Designing a minibinder against a Bacteroidota LptE family protein

The surface this binder covers, on an LptE family protein from Bacteroidota, combines a helical face with neighbouring loops and the tip of the chain. All structures and binding outcomes here are computed predictions, never measurements.

Target: MRKLLYTLVFAPLLFLSGCTGGYSFTGGDIGNAKTISVAIFPNYAEYVNPQLSQTFTEQLRQIFVQQTSLSMISSGGDLHFEGSIVGYSISAKAATTTETTSQNRLTISVNVIFTNNLDPDKSFEQVFSRFRDFPADQDFSSVEAALVEQINQELAENIFNRALVNW

Starting binder: SRRERRRWRRLRRIKDELFEPFPSVGLEVVREMKRRGVPKDVESIARVMIEVAERAAPEADPEEARELEEFLRELEEILAE

Backbone model:
């Protein structure tokens, strides 16, 4: 069998698999971590969206499940996320010369406490904020779910990049 | 070397300033680096960042496209060093 030729090609792959223990699917740096836990993020924002705690928390869990080899556990992971939603607000934006109507801006802010139990120097606490603009004459309730989904996706991506992109 | 450390600092600053307002660009850069087996050096990373940002700019609104073009210019300056 031609196993020796495959050894030259597969040897780097085997070394990557055996040596990396901590490689993510996207190349983020998980080090030697094997487990992750993401606590429920309670919604402490003054404006109430009753689904936001659940939808944000699940989106944050999803990006790590989809982009890393980490095993999700309920608590005490090698990597741990907790925190809270601290802002949910709509602000008015004036019309620009390129837009015919005034815009509103939905902003969501999340305080994130990240603990790397294997490398405490990589731990942090930070507020993340993202937004979407929408026409001021549009009914917010008709677009709220779509805007929140887009904002949650970007928040999760920002948090992932901050935690795991270390170059 | 002192020059290579300066190039790394400049690249990292661009990464931080690009990935914050454009997190999906950041995620795609990391995906592309893994898919291609891109080595972690300034030139290789800058080329991936350029390619991803170039694909993103036509899809962005005018203000976002202008920001992405500014980052493209800075990245190309790194490659010209």
């Amino acid at each position: 069998m031609r196993k020796l030729l495959y050894t030259l090609v597969f040897a780097p792959l085997l070394f990557l698999s055996g040596c990396t223990g901590g490689y993510s699917f996207t190349g983020g740096d998980i080090g030697n971590a094997k487990t992750i836990s993401v606590a429920i993020f309670p919604n402490y924002a003054e404006y109430v969206n009753p689904q936001l705690s659940q939808t944000f928390t699940e989106q944050l869990r999803q990006i790590f499940v989809q982009q890393t080899s980490l095993s999700m556990i309920s608590s005490g992971g090698d990597l741990h996320f907790e925190g809270s939603i601290v802002g949910y607000s709509i602000s008015a934006k004036a019309a620009t010369t390129t837009e015919t109507t005034s815009q509103n801006r939905l902003t969501i802010s999340v305080n994130v406490i990240f603990t790397n139990n294997l490398d405490p120097d990589k731990s942090f606490e930070q507020v993340f904020s993202r937004f979407r603009d929408f026409p001021a004459d549009q009914d917010f309730s008709s677009v709220e779910a779509a805007l929140v989904e887009q904002i949650n996706q970007e928040l999760a991506e920002n948090i992932f990049n901050r935690a795991l992109v270390n170059w | 070397s002192r020059r290579e450390r300066r190039r790394w600092r400049r690249l990292r600053r661009i990464k931080d300033e690009l990935f914050e307002p454009f997190p999906s660009v950041g995620l795609e850069v990391v995906r592309e680096m893994k898919r291609r087996g891109v080595p972690k050096d300034v030139e290789s990373i800058a080329r991936v960042m350029i390619e991803v940002a170039e694909r993103a700019a036509p899809e962005a609104d005018p203000e976002e496209a202008r920001e992405l073009e500014e980052f493209l210019r800075e990245l190309e300056e790194i490659l010209a060093e």

Each variant builds on the running best and is compared with it. Replacements are in the four-helix binder, and the residues they contact belong to the target.

Would p.Ser24Lys/p.Leu27Trp disrupt binding? In helix 2, Ser24's backbone hydrogen-bonds to target Glu157, and Leu27 rests against Glu157 and Phe160. Prediction: yes, severely. No reliable bound arrangement emerges, perhaps because tryptophan is too bulky here.

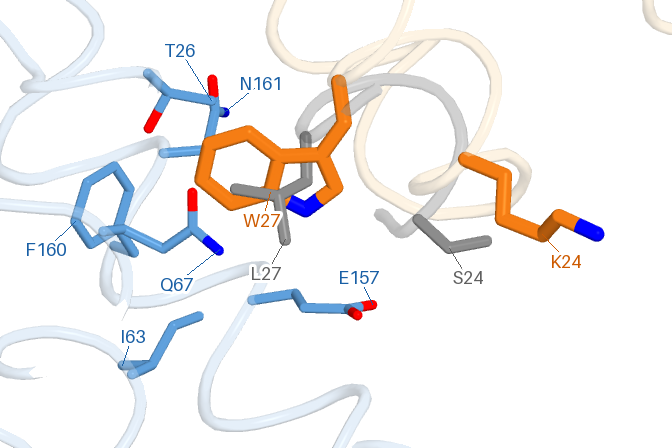
p.Ser24Lys/p.Leu27Trp near target Glu157 and Phe160, with old side chains gray, new ones orange and target residues blue. Throughout, dashed lines are the polar contacts of just the one model drawn; some don't hold up in repeat predictions, and the text doesn't count them.

Does p.Glu20Asp/p.Val29Ile retain less affinity than the running best? Glu20 in helix 1 makes a backbone hydrogen bond to target Asn158; Val29 in helix 2 touches Trp167. Prediction: yes, it retains less. Asp20 keeps the bond, but Ile29 loses Trp167, which may outweigh new contacts elsewhere with target Glu157 and Phe25.

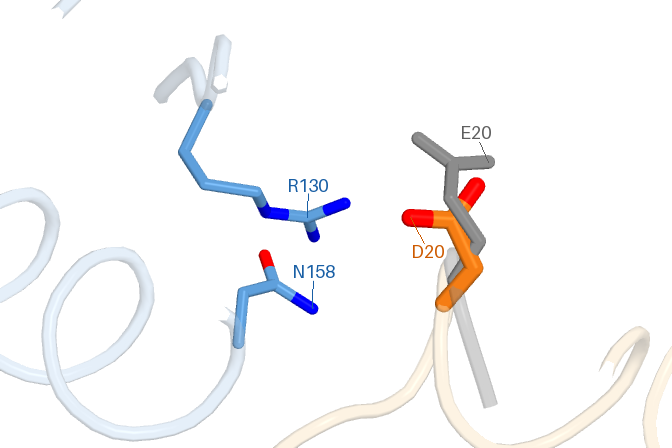
p.Glu20Asp beside target Arg130 and Asn158.

Is p.Lys15Arg/p.Phe19Met something I'd regret ordering? Both helix 1 residues lean on target Trp167; Lys15 also hydrogen-bonds to its backbone, and Phe19's backbone to Asn158. Prediction: probably; binding gets much worse. The binder finds no dependable placement, possibly for want of the aromatic ring.

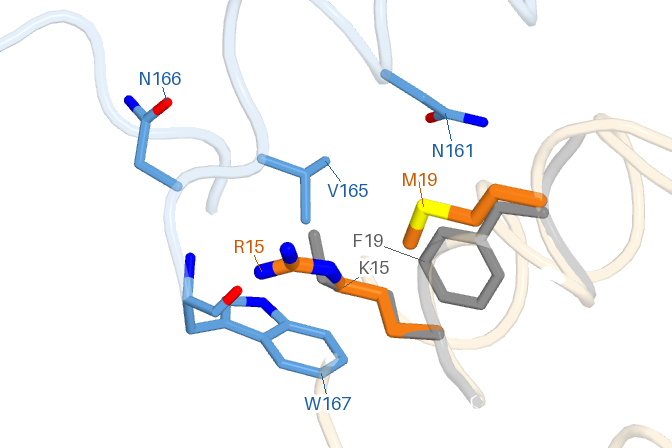
p.Lys15Arg/p.Phe19Met overlaid on the earlier pose, near target Val165 and Trp167.

Is there any binding benefit from p.Lys34Arg/p.Ile45Val? Lys34 in helix 2 lies against target Phe25 and Gly27; Ile45 in helix 3 meets Trp167. Prediction: none; it is a major liability. Arg34 hydrogen-bonds to the backbones of Thr26 and Gln67, while Val45 touches Phe25 and Trp167. These contacts do not explain the drop.

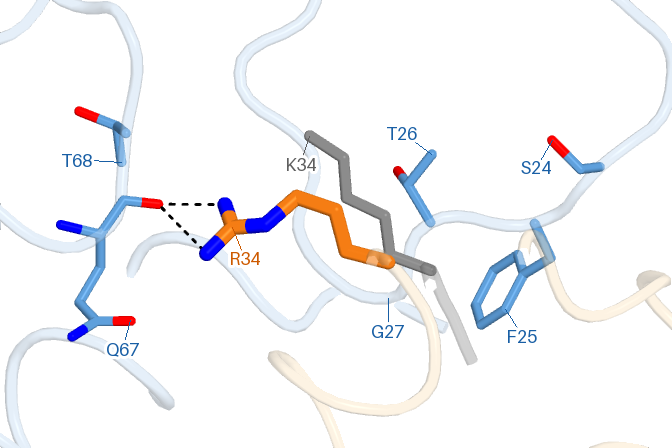
p.Lys34Arg near target Phe25, Thr26 and Gln67.

For binding, is p.Arg12Phe/p.Lys15Asp an upgrade or a downgrade? Both helix 1 residues touch target Trp167, with Lys15 bonding to its backbone. Prediction: a steep downgrade. No convincing complex forms. Aspartate is short and cannot donate lysine's hydrogen bond, a plausible contributor.

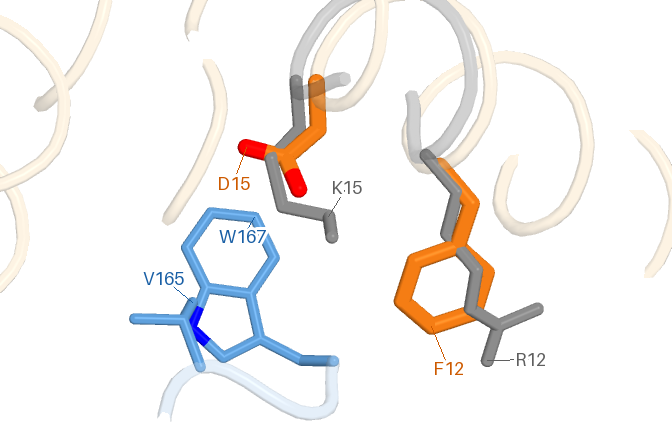
p.Arg12Phe/p.Lys15Asp overlaid on the earlier pose, near target Val165 and Trp167.

Is p.Lys15Arg/p.Leu27Val a better, worse or equivalent binder? Lys15 holds target Trp167, and Leu27 contacts Glu157 and Phe160. Prediction: a better binder, and both replacements carry forward. The binder shifts: Arg15 keeps lysine's contacts and adds Val165, while Val27 adds Gln67 and a backbone hydrogen bond to Asn161. Binder Val30 trades Gly27 and Val165 for Phe160, and Phe19 releases Asn158. Compact valine may allow closer seating, though neither replacement is isolated.

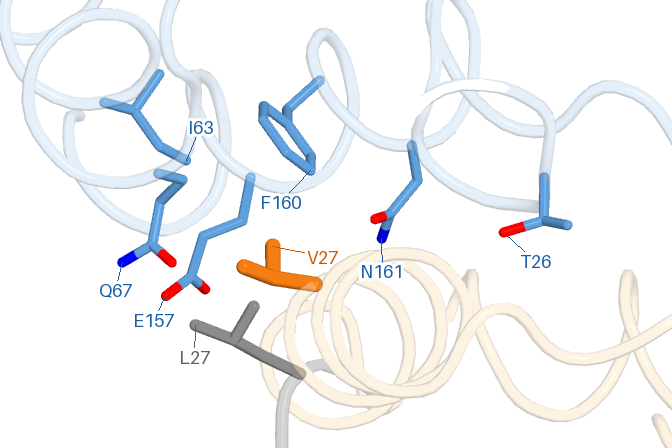
p.Leu27Val among target Gln67, Glu157, Phe160 and Asn161.

Would p.Lys34Arg/p.Val48Ile disrupt binding? Lys34 now only grazes target Gly27 and Ser69; Val48 in helix 3 has no lasting target contact. Prediction: no, binding looks undisturbed, and the running best stays. Arg34 reaches Phe25 and Ile48 stays clear, suggesting that both are peripheral in this pose.

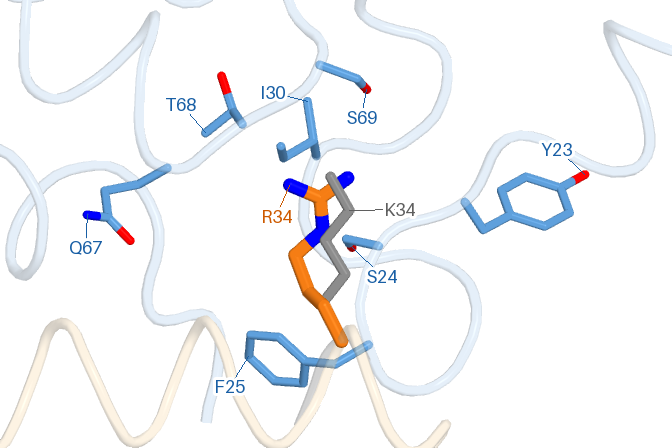
p.Lys34Arg near target Phe25, Ile30 and Ser69.

Does p.Lys40Arg/p.Ile45Leu retain less affinity? Lys40, in a loop, brushes target Thr26 and Asn166; Ile45 touches Trp167. Prediction: yes, it retains less. Arg40 gains a hydrogen bond to Asn166 and Leu45 still meets Trp167, so the contacts leave the loss unexplained.

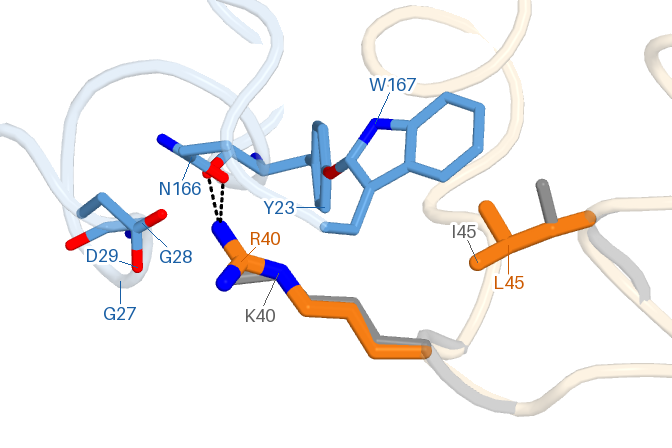
p.Lys40Arg/p.Ile45Leu near target Asn166 and Trp167, with the old binder overlaid on the new pose.

Would I regret ordering p.Val27Met/p.Val38Ser/p.Ile45Met? Val27 contacts target Gln67, Glu157, Phe160 and Asn161, loop residue Val38 skims Thr26, and Ile45 meets Trp167. Prediction: probably; binding falls sharply. Met27 reaches Ile63 but loses the Asn161 bond, Ser38 sits clear, and Met45 keeps Trp167. Binder Arg15, Phe19 and Val30 lose Val165, Trp167 and Phe160 respectively, although Phe19 regains Asn158. Longer side chains may unseat the binder.

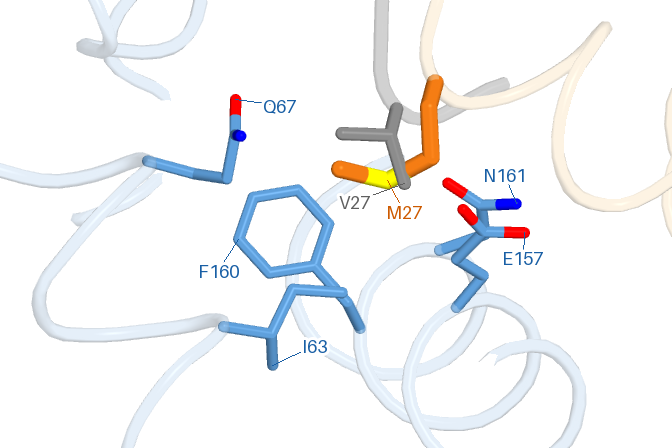
p.Val27Met near target Ile63, Gln67, Phe160 and Asn161.

Does binding benefit from p.Pro23Gln/p.Gly26Leu? In helix 2, Pro23 nestles against target Glu154, Glu157 and Asn158, its backbone bonding to Asn161, which Gly26 just brushes. Prediction: no, it suffers badly. The complex has no trustworthy arrangement. Leucine may crowd the target, or losing proline may loosen the helix's start.

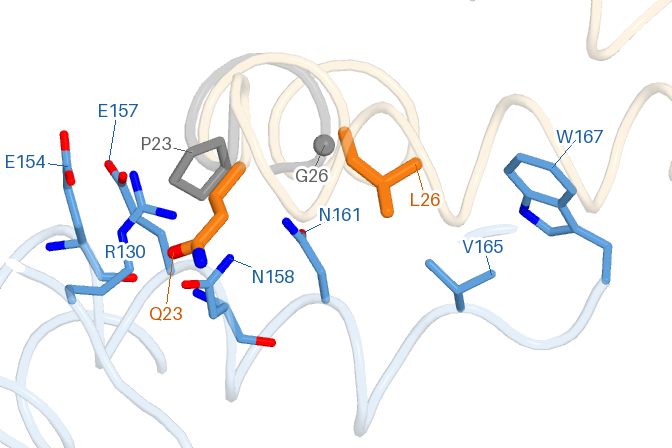
p.Pro23Gln/p.Gly26Leu overlaid on the earlier pose, near target Glu157, Asn158 and Asn161.

Is p.Glu43Asp/p.Glu59Arg/p.Ile78Leu an upgrade or a downgrade for binding? Glu43 and Glu59 in helix 3 and Ile78 in helix 4 have no persistent target partners. Prediction: an upgrade, and all three carry forward. The new residues also stay clear, and binder Pro23 loses Asn158. Contacts do not account for the gain; the binder's own fold or charge might.

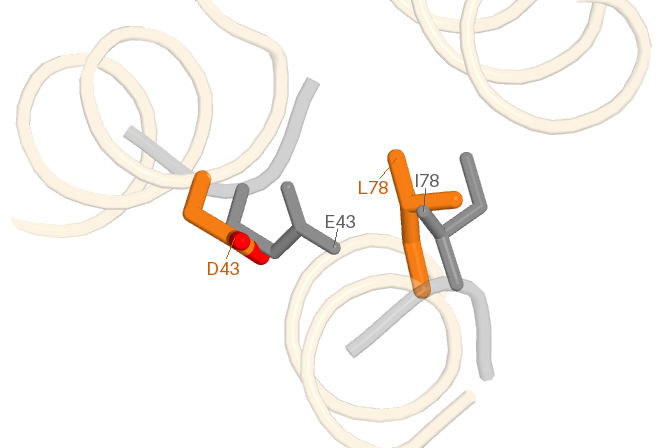
p.Glu43Asp/p.Ile78Leu, with no target residue close enough to draw.

Does p.Leu11Phe/p.Phe19Met bind better, worse or equivalently? In helix 1, Leu11 touches target Trp167, and Phe19 spans Val165 and Trp167. Prediction: worse. Both new residues reach Trp167, but Met19 misses Val165, suggesting that a flexible chain covers this patch less well than a ring.

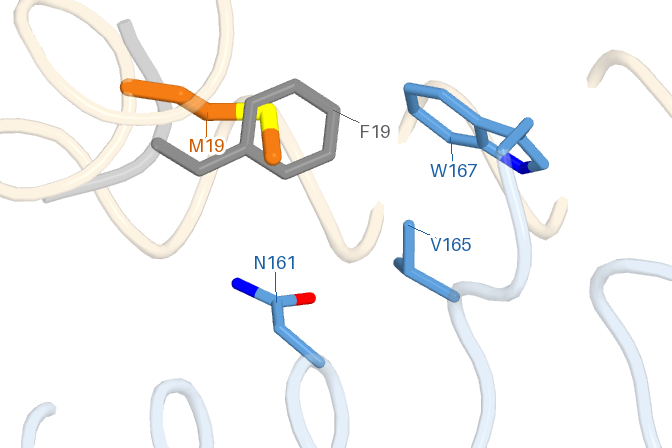
p.Phe19Met near target Asn161, Val165 and Trp167.

Would p.Glu20Lys/p.Met33Glu/p.Val38Leu disrupt binding? Glu20 now forms a salt bridge and backbone hydrogen bond with target Arg130, Met33 in helix 2 lies against Trp167, and Val38 has no steady partner. Prediction: yes, binding is weakened. Lys20 keeps only the backbone bond, Glu33 touches and hydrogen-bonds to Trp167, and Leu38 stays clear. Losing the charge pair and placing an acid against tryptophan could both be costly.

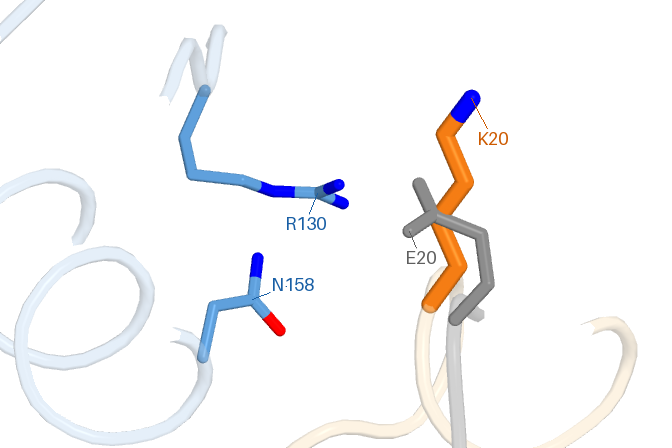
p.Glu20Lys beside target Arg130 and Asn158.

Does p.Pro21Glu/p.Pro58Ala retain less affinity? Pro21 in helix 1 glances off target Arg130; Pro58 in helix 3 has no lasting target contact. Prediction: no, it holds more, and both replacements carry forward. Neither new residue engages the target steadily, but binder Phe19 gains Asn161. Removing prolines may relax the helices.

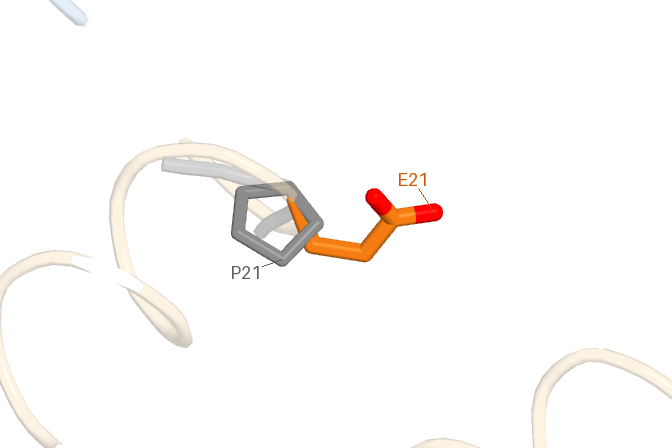
p.Pro21Glu, with no target residue close enough to draw.

Is p.Phe19Lys/p.Met49Leu an order I'd regret? Phe19 covers target Asn161, Val165 and Trp167; Met49 in helix 3 also meets Trp167. Prediction: probably; binding gets far worse. No credible bound position remains, plausibly because charged lysine suits this largely hydrophobic patch poorly.

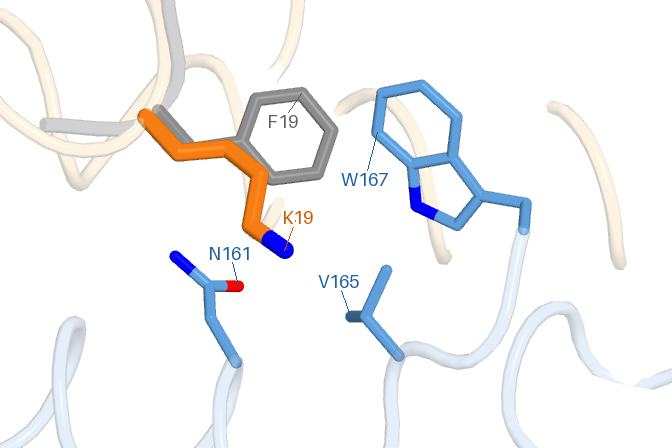
p.Phe19Lys near target Asn161, Val165 and Trp167.

Does p.Arg15Lys/p.Val27Thr/p.Lys34Arg offer any binding benefit? Arg15 holds target Val165 and Trp167, Val27 contacts Gln67, Glu157, Phe160 and Asn161, and Lys34 now touches Ile30. Prediction: none; it is a serious liability. Lys15 keeps both partners, Thr27 loses Gln67, and Arg34 again bonds to the Thr26 and Gln67 backbones. Binder Glu20 loses its salt bridge, Val29 loses Trp167, and Arg31 loses its Gln67 bond. Polar threonine or the repositioned residue 34 may disturb the fit.

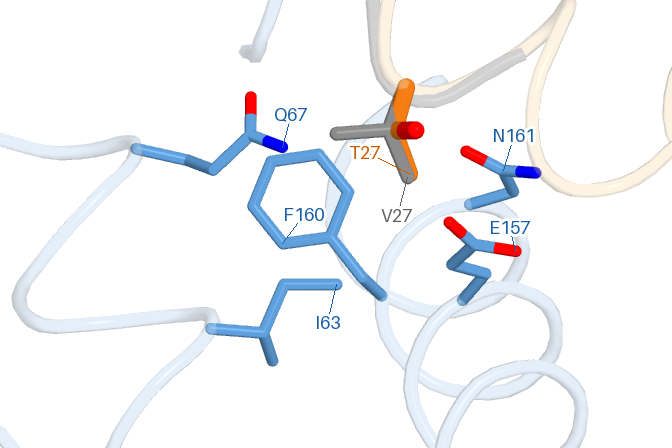
p.Val27Thr near target Gln67, Glu157, Phe160 and Asn161.

Is p.Arg12Trp/p.Arg15Asn a binding upgrade or downgrade? Arg12 only skims target Trp167, whereas Arg15 lies along Val165 and Trp167 and bonds to the latter's backbone. Prediction: a large downgrade. The binder has no reliable placement; asparagine may be too short to stand in for arginine.

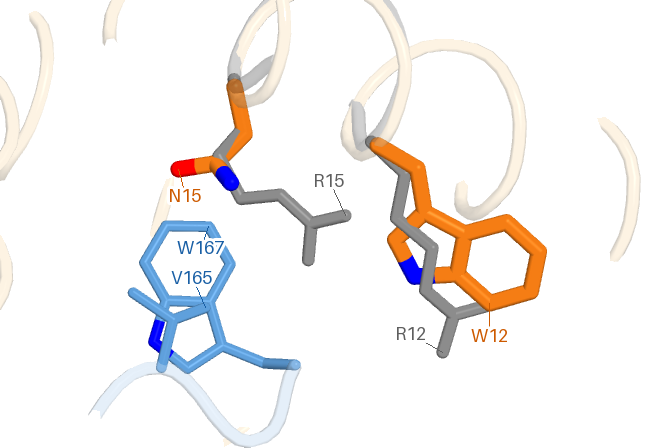
p.Arg12Trp/p.Arg15Asn overlaid on the earlier pose, near target Val165 and Trp167.

The best design overall carries p.Lys15Arg/p.Pro21Glu/p.Leu27Val/p.Glu43Asp/p.Pro58Ala/p.Glu59Arg/p.Ile78Leu. It is predicted to bind far better than the start, with a confidently modelled interface.

Final binder: SRRERRRWRRLRRIRDELFEEFPSVGVEVVREMKRRGVPKDVDSIARVMIEVAERAAARADPEEARELEEFLRELEELLAE

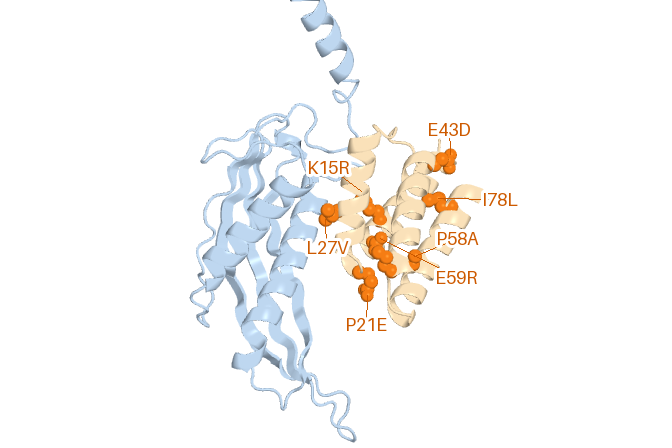
The final complex, with the target pale blue, the binder pale orange and side chains that differ from the start as orange spheres.

What does this target want? Because replacements always come in groups, each preference is an inference. The predictions favor enclosing target Trp167 with hydrophobic binder residues: Trp8, Phe19, Val29, Met33, Ile45 and Met49. They favor a long, positive side chain at binder position 15, as Arg15 provides, to reach that tryptophan's backbone.

On the target's helical face, they favor binder Pro23 and a compact, nonpolar Val27, both bonding through their backbones to Asn161, with tiny Gly26 nearby and Val30 against Phe160. At the edges, binder Glu20 pairs with target Arg130, and binder Arg31 with target Gln67. Away from the contacts, helix replacements, including proline removal, can also improve predicted binding.

The predictions argue against variants that shorten binder residue 15, remove the ring at 19, put bulky or polar side chains at 27, replace Ile45 or give up the acid at 20. An extra hydrogen bond alone is no assurance of better predicted binding.